# Fitting a minibinder to charged helices on an ArsR regulator

How does a small protein hold on to a surface where acidic, oily and basic side chains lie close together? Covering the oily groups is favorable, but covering a charge strips away its water, a cost that a suitable partner must repay. That is the problem at this helical site on an ArsR family transcriptional regulator from Bacillota.

Target sequence: MGKISNSIYKARAKIAKALAHWLRIEIVDLLAEEGEKCVCELTEALDASQSVISKHLSTLKEAGIIDSRKEGLNVYYFLETPCIVEFFSCLDDVIMKEFKRKRKKINNIFRPKKN

The starting binder, 78 residues long: SLNAEIDRLERDLDVYMRNVDHYMPIVRRLRGEVKAHAAAGDRGGEAIARAEFDANHAELIYYRRQARATLAVLQTLA

The predicted pose of the binder on its target:
Amino acid sequence: MGKISNSIYKARAKIAKALAHWLRIEIVDLLAEEGEKCVCELTEALDASQSVISKHLSTLKEAGIIDSRKEGLNVYYFLETPCIVEFFSCLDDVIMKEFKRKRKKINNIFRPKKN
Amino acid sequence: SLNAEIDRLERDLDVYMRNVDHYMPIVRRLRGEVKAHAAAGDRGGEAIARAEFDANHAELIYYRRQARATLAVLQTLA
Repeated sequence: MGKISNSIYKARAKIAKALAHWLRIEIVDLLAEEGEKCVCELTEALDASQSVISKHLSTLKEAGIIDSRKEGLNVYYFLETPCIVEFFSCLDDVIMKEFKRKRKKINNIFRPKKN
Repeated sequence: SLNAEIDRLERDLDVYMRNVDHYMPIVRRLRGEVKAHAAAGDRGGEAIARAEFDANHAELIYYRRQARATLAVLQTLA
């Protein structure tokens, strides 16, 4: 029997690779905040062409992050796993902590200690 | 000054991030409650849970947007 731990890391990597693009993160964040959208609505909300957005939607759907449903002539995309919002908040925390760390380093260079 | 403006924005960001941290688990719980009532066919319980979810989700979205906007400004100033 092969090692189960290797299969889970490959599965995690596949999902992480699907999120490794700024526009795909923006699409997922928009769906998490505003609910399901068709490609037309995503094109209106985002600074990218419909063909670019459709390609990114395919990538996200293939990874299982989003899914779609047909309603009449429209295809609506929605977030499969709403918990991804917690991951994005963790990313923002990392960004904020790194900003504060860099600023603290600069302040220590230009401002002597006052004790 | 620029440093005073950055200090103010960092304080604002701290407030917004604390509120995101506050509402995130509430929204997660309420989302689960809506699903549970829907699965049980409890239409009354589902309606109550959905109203609570909608209110708290609106707060979460507000603070996430404020945090995102504030962080974006900080990145351009630094």

Every binding verdict here is computed from structures that are themselves predictions, and nothing is measured. Each mutant is compared with the parent, meaning the best design so far, and all changes are made in the binder.

## Ala78→Leu

How does Ala78→Leu affect predicted binding?

Neutral. The binder's last residue, in a loop, touches target Phe99 as either alanine or leucine, while binder Ile6 loses contact with that ring. The starting design remains the parent.

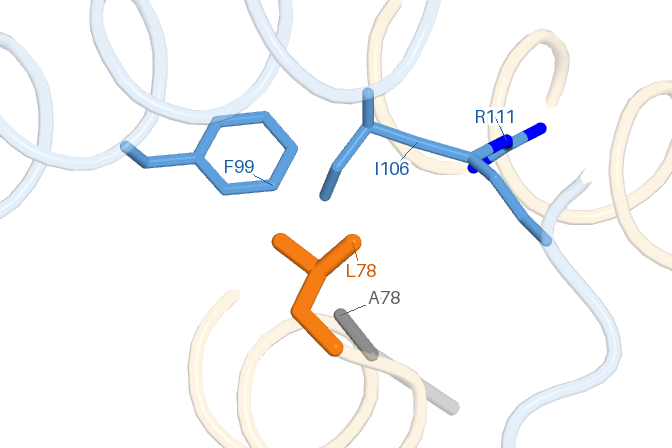
Ala78→Leu, with the old side chain in gray, the new one in orange, and target Phe99, Ile106 and Arg111 in blue. In every panel, a dashed line is a polar contact in that particular model; the text follows the consensus of the predictions, so the two can differ.

## Ile61→Val/Ala67→Arg/Ala78→Leu

Should I worry that Ile61→Val/Ala67→Arg/Ala78→Leu might wreck binding?

No, binding is predicted to improve, and this mutant becomes the parent. On binder helix 2, Ala67 has no steady partner, whereas Arg67 hydrogen-bonds to target Ser89 and forms a salt bridge with Asp92. Val61 and Leu78 keep their predecessors' partners, and binder His57 gains contacts with target Ala32 and Glu33. The arginine is a plausible contributor, though it is not tested alone.

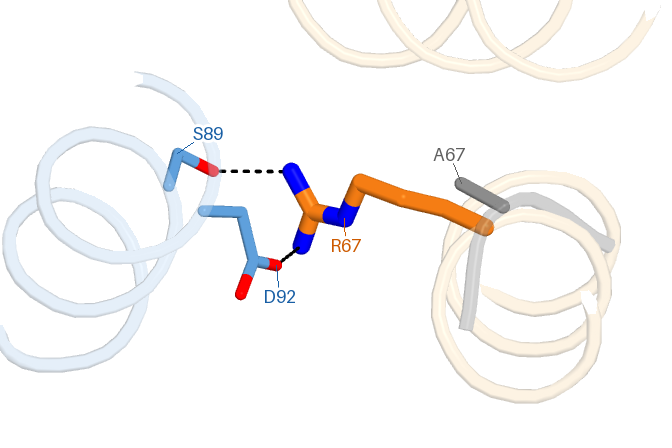
Ala67→Arg beside target Ser89 and Asp92.

## Met17→Lys

Can you tell me whether Met17→Lys affects binding?

It seems to: predicted binding improves greatly, and Lys17 is carried forward. On binder helix 1, methionine merely rests against target Asp93 and Met96. Lysine keeps the Met96 contact and forms a salt bridge with Asp93, while binder Arg67 moves its own bridge from target Asp92 to Asp93. Lysine probably suits this border because it offers both a hydrocarbon stem and a positive tip.

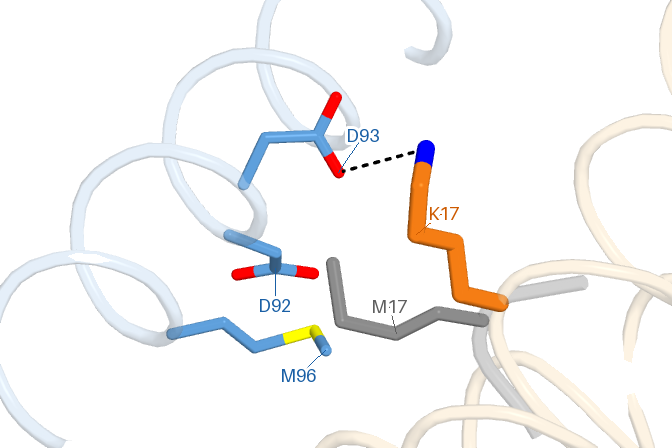
Met17→Lys with target Asp92, Asp93 and Met96.

## Arg65→Asp

What is the effect of Arg65→Asp on binding, in brief?

Strongly negative, by prediction. In the parent, Arg65 on helix 2 forms salt bridges with target Glu33 and Glu34. With aspartate there, the binder cannot be placed reliably on the target, plausibly because attraction gives way to repulsion. The parent keeps Arg65.

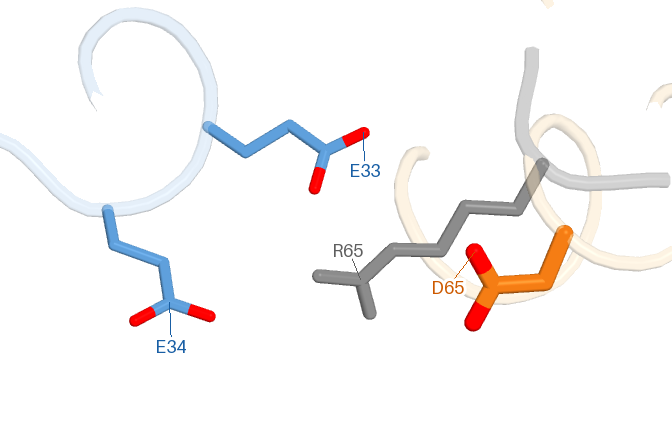
Arg65→Asp near target Glu33 and Glu34.

## Glu10→Gln/Arg31→Trp/Val61→Lys

Is there reason to fear that Glu10→Gln/Arg31→Trp/Val61→Lys harms binding?

Yes, binding is predicted to worsen sharply, so the parent stands. Gln10 on helix 1 reduces a salt bridge with target Arg103 to a hydrogen bond, and Trp31 largely gives up the contact with target Pro82. Lys61 gains a salt bridge to target Glu34, but that does not rescue the combination. The damage cannot be assigned to any one change.

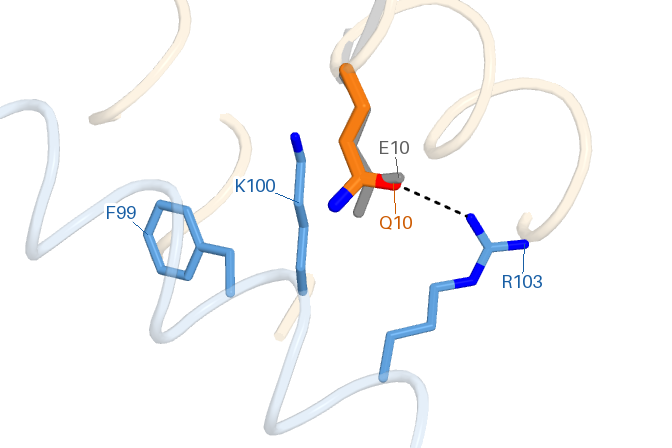
Glu10→Gln with target Phe99, Lys100 and Arg103.

## Lys35→Glu/Gln75→Leu/Thr76→Gln

Does Lys35→Glu/Gln75→Leu/Thr76→Gln alter how the binder holds the target?

It doesn't appear to: predicted binding is about the same. Binder positions 35 and 76 have no lasting target contact before or after. Near the end of helix 2, Leu75 touches target Ile95 where glutamine touches Phe99, exchanging one nonpolar neighbor for another. The parent is retained.

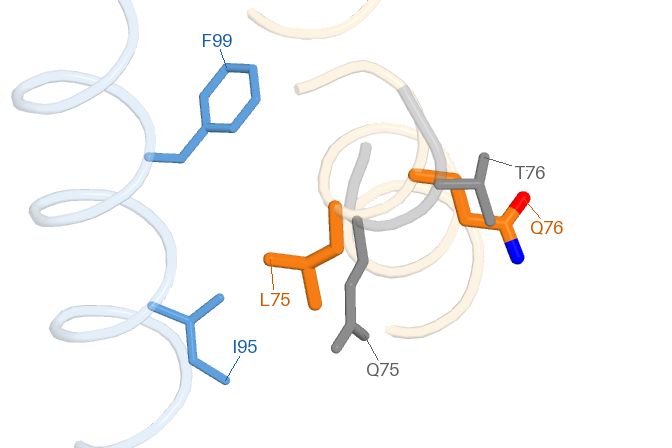
Gln75→Leu/Thr76→Gln with target Ile95 and Phe99.

## Lys17→Met/Arg64→Gln/Leu74→Arg

In short, what does Lys17→Met/Arg64→Gln/Leu74→Arg do to binding?

The predicted effect is strongly negative. Met17 gives up the salt bridge to target Asp93, and Gln64 on helix 2 loses those to target Asp29 and Glu33. Arg74 still lies against target Phe99, but brings a charge to an oily spot. The lost charge pairs likely matter, although the changes are not separated here. None is kept.

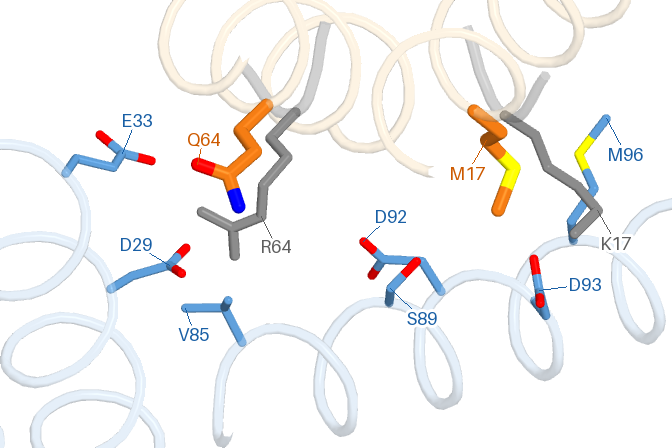
Arg64→Gln/Lys17→Met with target residues including Asp29, Glu33, Val85, Asp93 and Met96.

## Leu71→Arg

I'm worried Leu71→Arg might spoil binding. Should I be?

Yes, binding is expected to be far weaker, and the parent stays. Leu71 on helix 2 nestles among target Asp92, Ile95, Met96 and Phe99, and the mutant yields no trustworthy bound arrangement. Despite the nearby aspartate, this mostly nonpolar patch probably cannot accommodate a long, charged side chain.

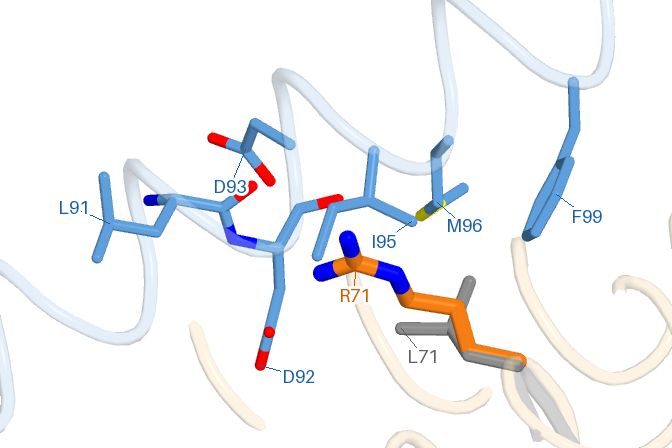
Leu71→Arg laid onto the parent's pose, with target residues including Asp92, Ile95, Met96 and Phe99.

## Asp14→Ser/Arg31→Lys/Arg67→Lys

Does Asp14→Ser/Arg31→Lys/Arg67→Lys make a difference to binding?

It seems to: modelled binding weakens. Ser14 on helix 1 loses the salt bridge to target Lys100, and Lys31 only grazes target Pro82. Lys67 pairs with target Asp92 instead of Asp93. Any of these shifts could contribute, and the parent is unchanged.

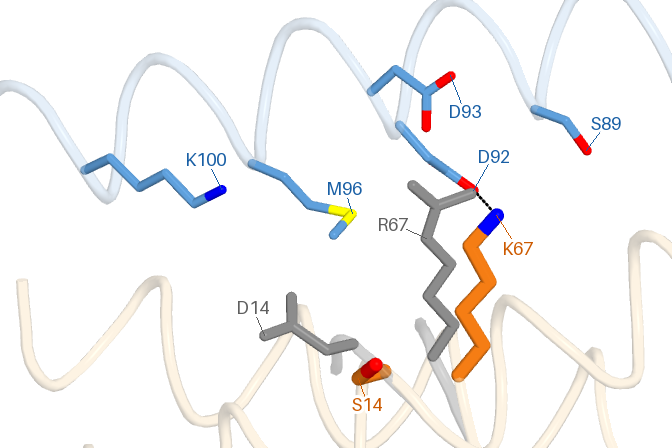
Arg67→Lys/Asp14→Ser with target Ser89, Asp92, Asp93, Met96 and Lys100.

## Arg64→Lys

What is the predicted effect of Arg64→Lys on binding?

Negative. Binder Arg64 bridges to target Asp29 and Glu33 and leans on Val85, while lysine scarcely reaches any of them. Positive charge alone is apparently not enough, and arginine's longer reach and broad, hydrogen-bonding tip may be what fits. Arg64 stays.

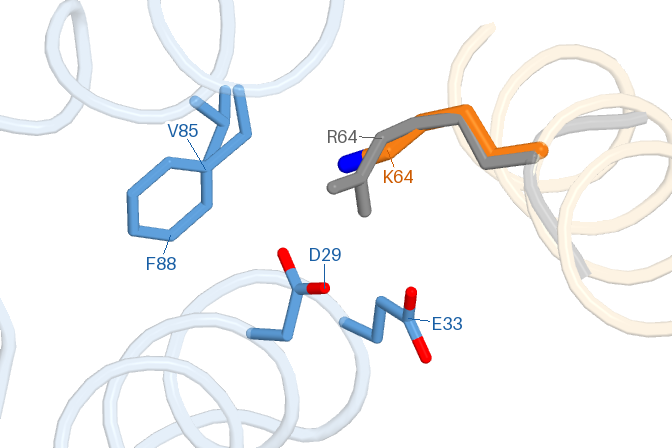
Arg64→Lys with target Asp29, Glu33, Val85 and Phe88.

## Glu10→Phe

Should I be concerned that Glu10→Phe could ruin binding?

No, it is predicted to strengthen binding, and this mutant is the new parent. Glutamate's salt bridge to target Arg103 disappears, but the ring settles against target Phe99, Lys100 and Arg103. Lysine and arginine have long hydrocarbon stems, so broader packing against them and the aromatic neighbor plausibly outweighs the lost charge pair.

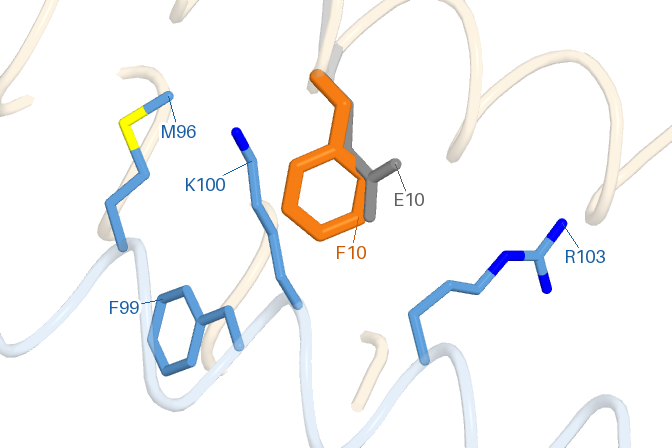
Glu10→Phe with target Met96, Phe99, Lys100 and Arg103.

## Leu13→Ser/Arg67→Tyr/Leu78→Val

Can you say whether Leu13→Ser/Arg67→Tyr/Leu78→Val affects binding?

It appears to: computed binding is weaker, so the parent holds. Ser13 on helix 1 hardly meets target Met96, which leucine covers. Tyr67 touches target Asp92 and Met96 but cannot form the salt bridge to Asp93, while Val78 keeps leucine's partners. Lost packing, lost charge or both could be responsible.

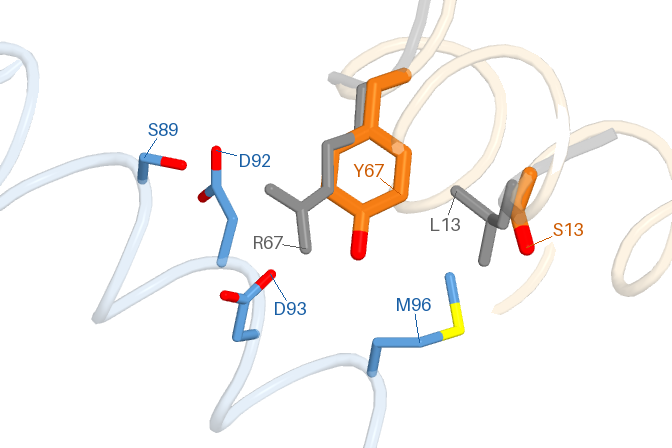
Arg67→Tyr/Leu13→Ser with target Ser89, Asp92, Asp93 and Met96.

## Leu13→Glu

What verdict describes the predicted effect of Leu13→Glu on binding?

Neutral. Glutamate still lies against target Met96, presumably using its methylene groups. Binder Phe10 and Leu74 also reach that methionine, while binder Asp14 loses its bridge to target Lys100. These shifts may offset each other, and the parent keeps Leu13.

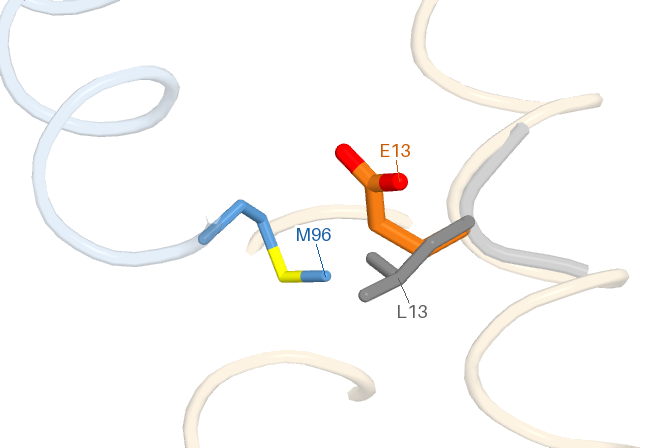
Leu13→Glu beside target Met96.

## Phe10→Trp/Arg65→Asn/Arg67→Tyr

Should I worry about what Phe10→Trp/Arg65→Asn/Arg67→Tyr does to binding?

Yes, predicted binding is far worse, and the mutant is set aside. It removes the arginines that pair with target Glu33, Glu34 and Asp93, and enlarges the ring beside target Phe99. No dependable complex emerges, so there are no new contacts from which to judge the individual changes.

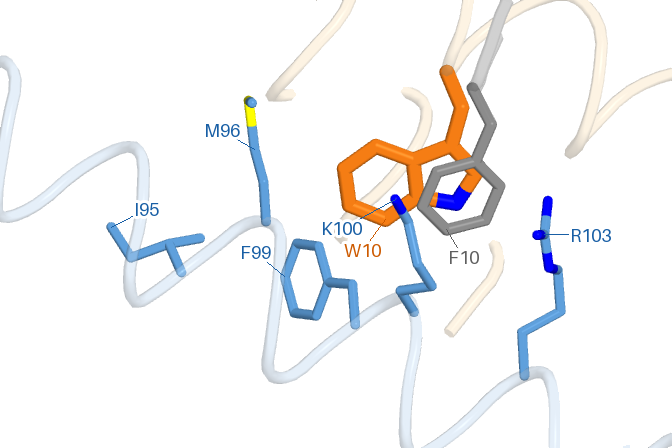
Phe10→Trp with target Ile95, Met96, Phe99, Lys100 and Arg103.

## Asn3→Tyr/Asp7→Tyr/Arg64→Asp

Does Asn3→Tyr/Asp7→Tyr/Arg64→Asp influence binding?

It seems to: modelled binding falls steeply. The tyrosines, early in helix 1, trade polar contacts with target Arg103 for hydrogen bonds to Asn107, and binder Tyr3 also meets target Phe110 and Arg111. Asp64 loses the bridges to target Asp29 and Glu33 and sits near the like charge of target Asp92. That reversal is a likely cost, though not an isolated one. The parent remains.

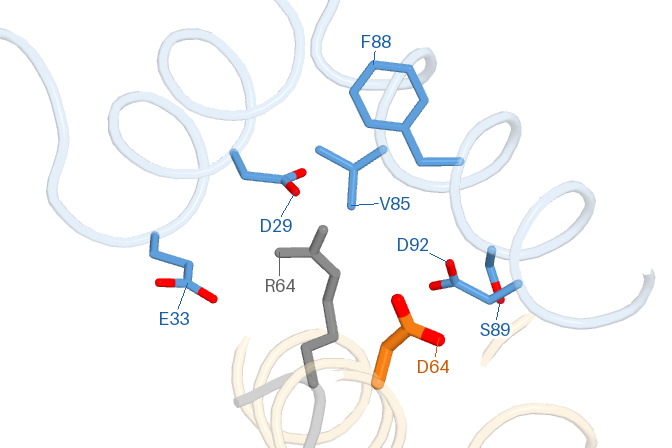
Arg64→Asp with target residues including Asp29, Glu33, Ser89 and Asp92.

## Phe10→Glu/Leu13→Glu/Asp21→Glu

Briefly, what is the effect of Phe10→Glu/Leu13→Glu/Asp21→Glu on binding?

Neutral in the prediction, so the parent is kept. Glu10 regains the bridge to target Arg103 and here also lies along Met96, Phe99 and Lys100, while Glu13 maintains contact with target Met96. Farther along helix 1, Glu21 approaches the like-charged target Asp93, and binder Lys17 loses its bridge there. The contacts do not readily explain why this costs so little.

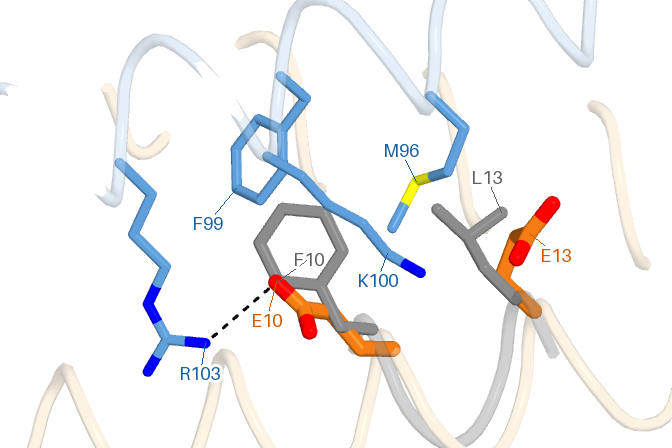
Phe10→Glu/Leu13→Glu with target Met96, Phe99, Lys100 and Arg103.

## Asn3→Asp/Lys17→Trp/Arg65→Asn

Is Asn3→Asp/Lys17→Trp/Arg65→Asn a reason to worry about binding?

Yes, a large loss of binding is predicted. Asp3 adds a salt bridge to target Arg103, but Trp17 covers target Asp93 without balancing its charge, and Asn65 forfeits the bridges to target Glu33 and Glu34. Losing these pairings probably outweighs the gain. None of the changes is carried forward.

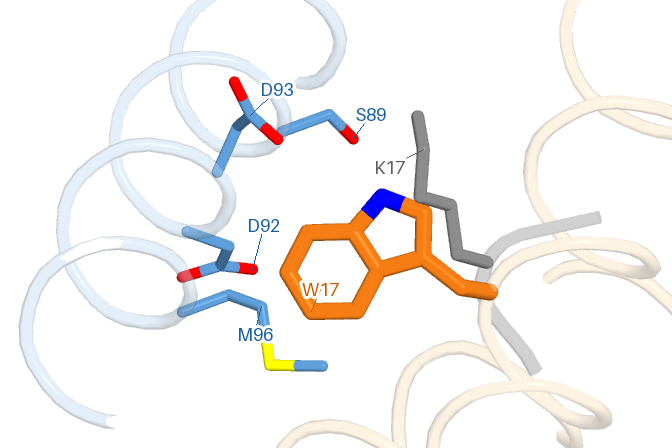
Lys17→Trp with target Ser89, Asp92, Asp93 and Met96.

## Met24→Val/Arg31→Leu/Leu74→Ala

Can you tell me whether Met24→Val/Arg31→Leu/Leu74→Ala matters for binding?

It seems to: predicted binding is much weaker, and the parent stays. On helix 1, Val24 keeps contact with target Glu86 but loses Val85, and Leu31 no longer reaches target Pro82. Ala74 still touches target Phe99, with less surface to offer. Each side chain is shorter, which suggests a cumulative loss of packing.

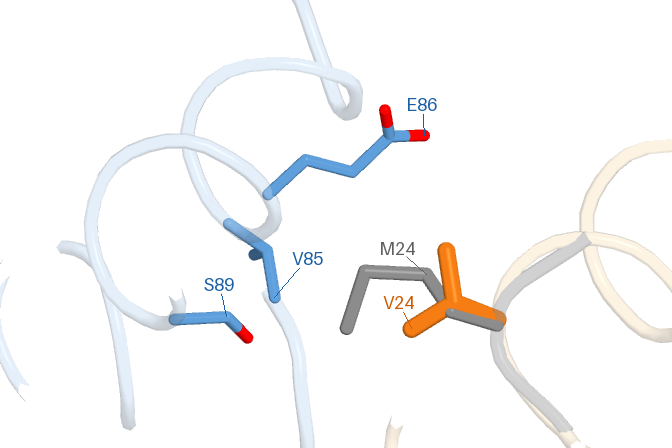
Met24→Val with target Val85, Glu86 and Ser89.

## What does this target want from a binder?

The best design overall carries Glu10→Phe/Met17→Lys/Ile61→Val/Ala67→Arg/Ala78→Leu. Its interface is modelled with confidence, and its predicted binding is far better than that of the start.

Its sequence: SLNAEIDRLFRDLDVYKRNVDHYMPIVRRLRGEVKAHAAAGDRGGEAIARAEFDANHAELVYYRRQRRATLAVLQTLL

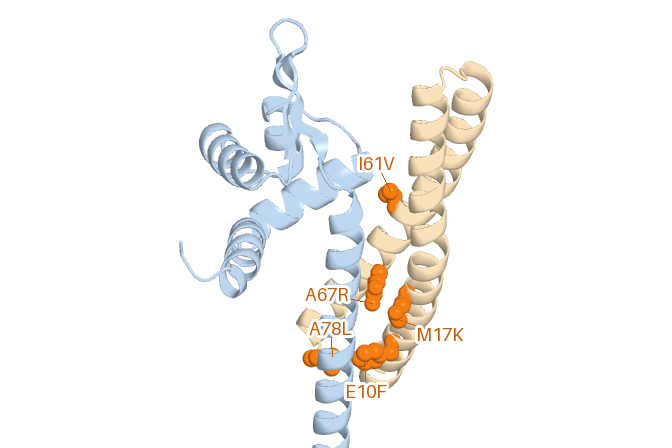
The whole final complex, with the target in pale blue, the binder in pale orange, and side chains that differ from the start as orange spheres.

The predictions favor long, positive side chains opposite the target's acids. Binder Arg64, Arg65 and Arg68 engage the cluster of target Asp29, Glu33 and Glu34, and even lysine falls short at position 64. Binder Lys17 and Arg67 pair with target Asp93, and binder Arg28 with target Glu86. Lys17 gives a large predicted gain on its own, although one mutant loses its bridge without a net penalty.

Around target Met96 and Phe99, the predictions favor nonpolar packing from binder Phe10, Leu71 and Leu74. Binder position 13 tolerates glutamate, as does position 10 in one combination where it packs broadly, and leucine at 78 adds nothing evident alone. Binder Asp7 and Asp14 meet target Arg103 and Lys100, while the long binder residues Met24 and Arg31 reach target Val85 and Pro82, though these positions are changed only in combinations.

The predictions argue against acids at binder positions 64 and 65, arginine at 71, and shortening several packing side chains together. They favor a binder that matches the surface patch by patch, with charged tips reaching opposite charges and hydrocarbon covering the oily stretches.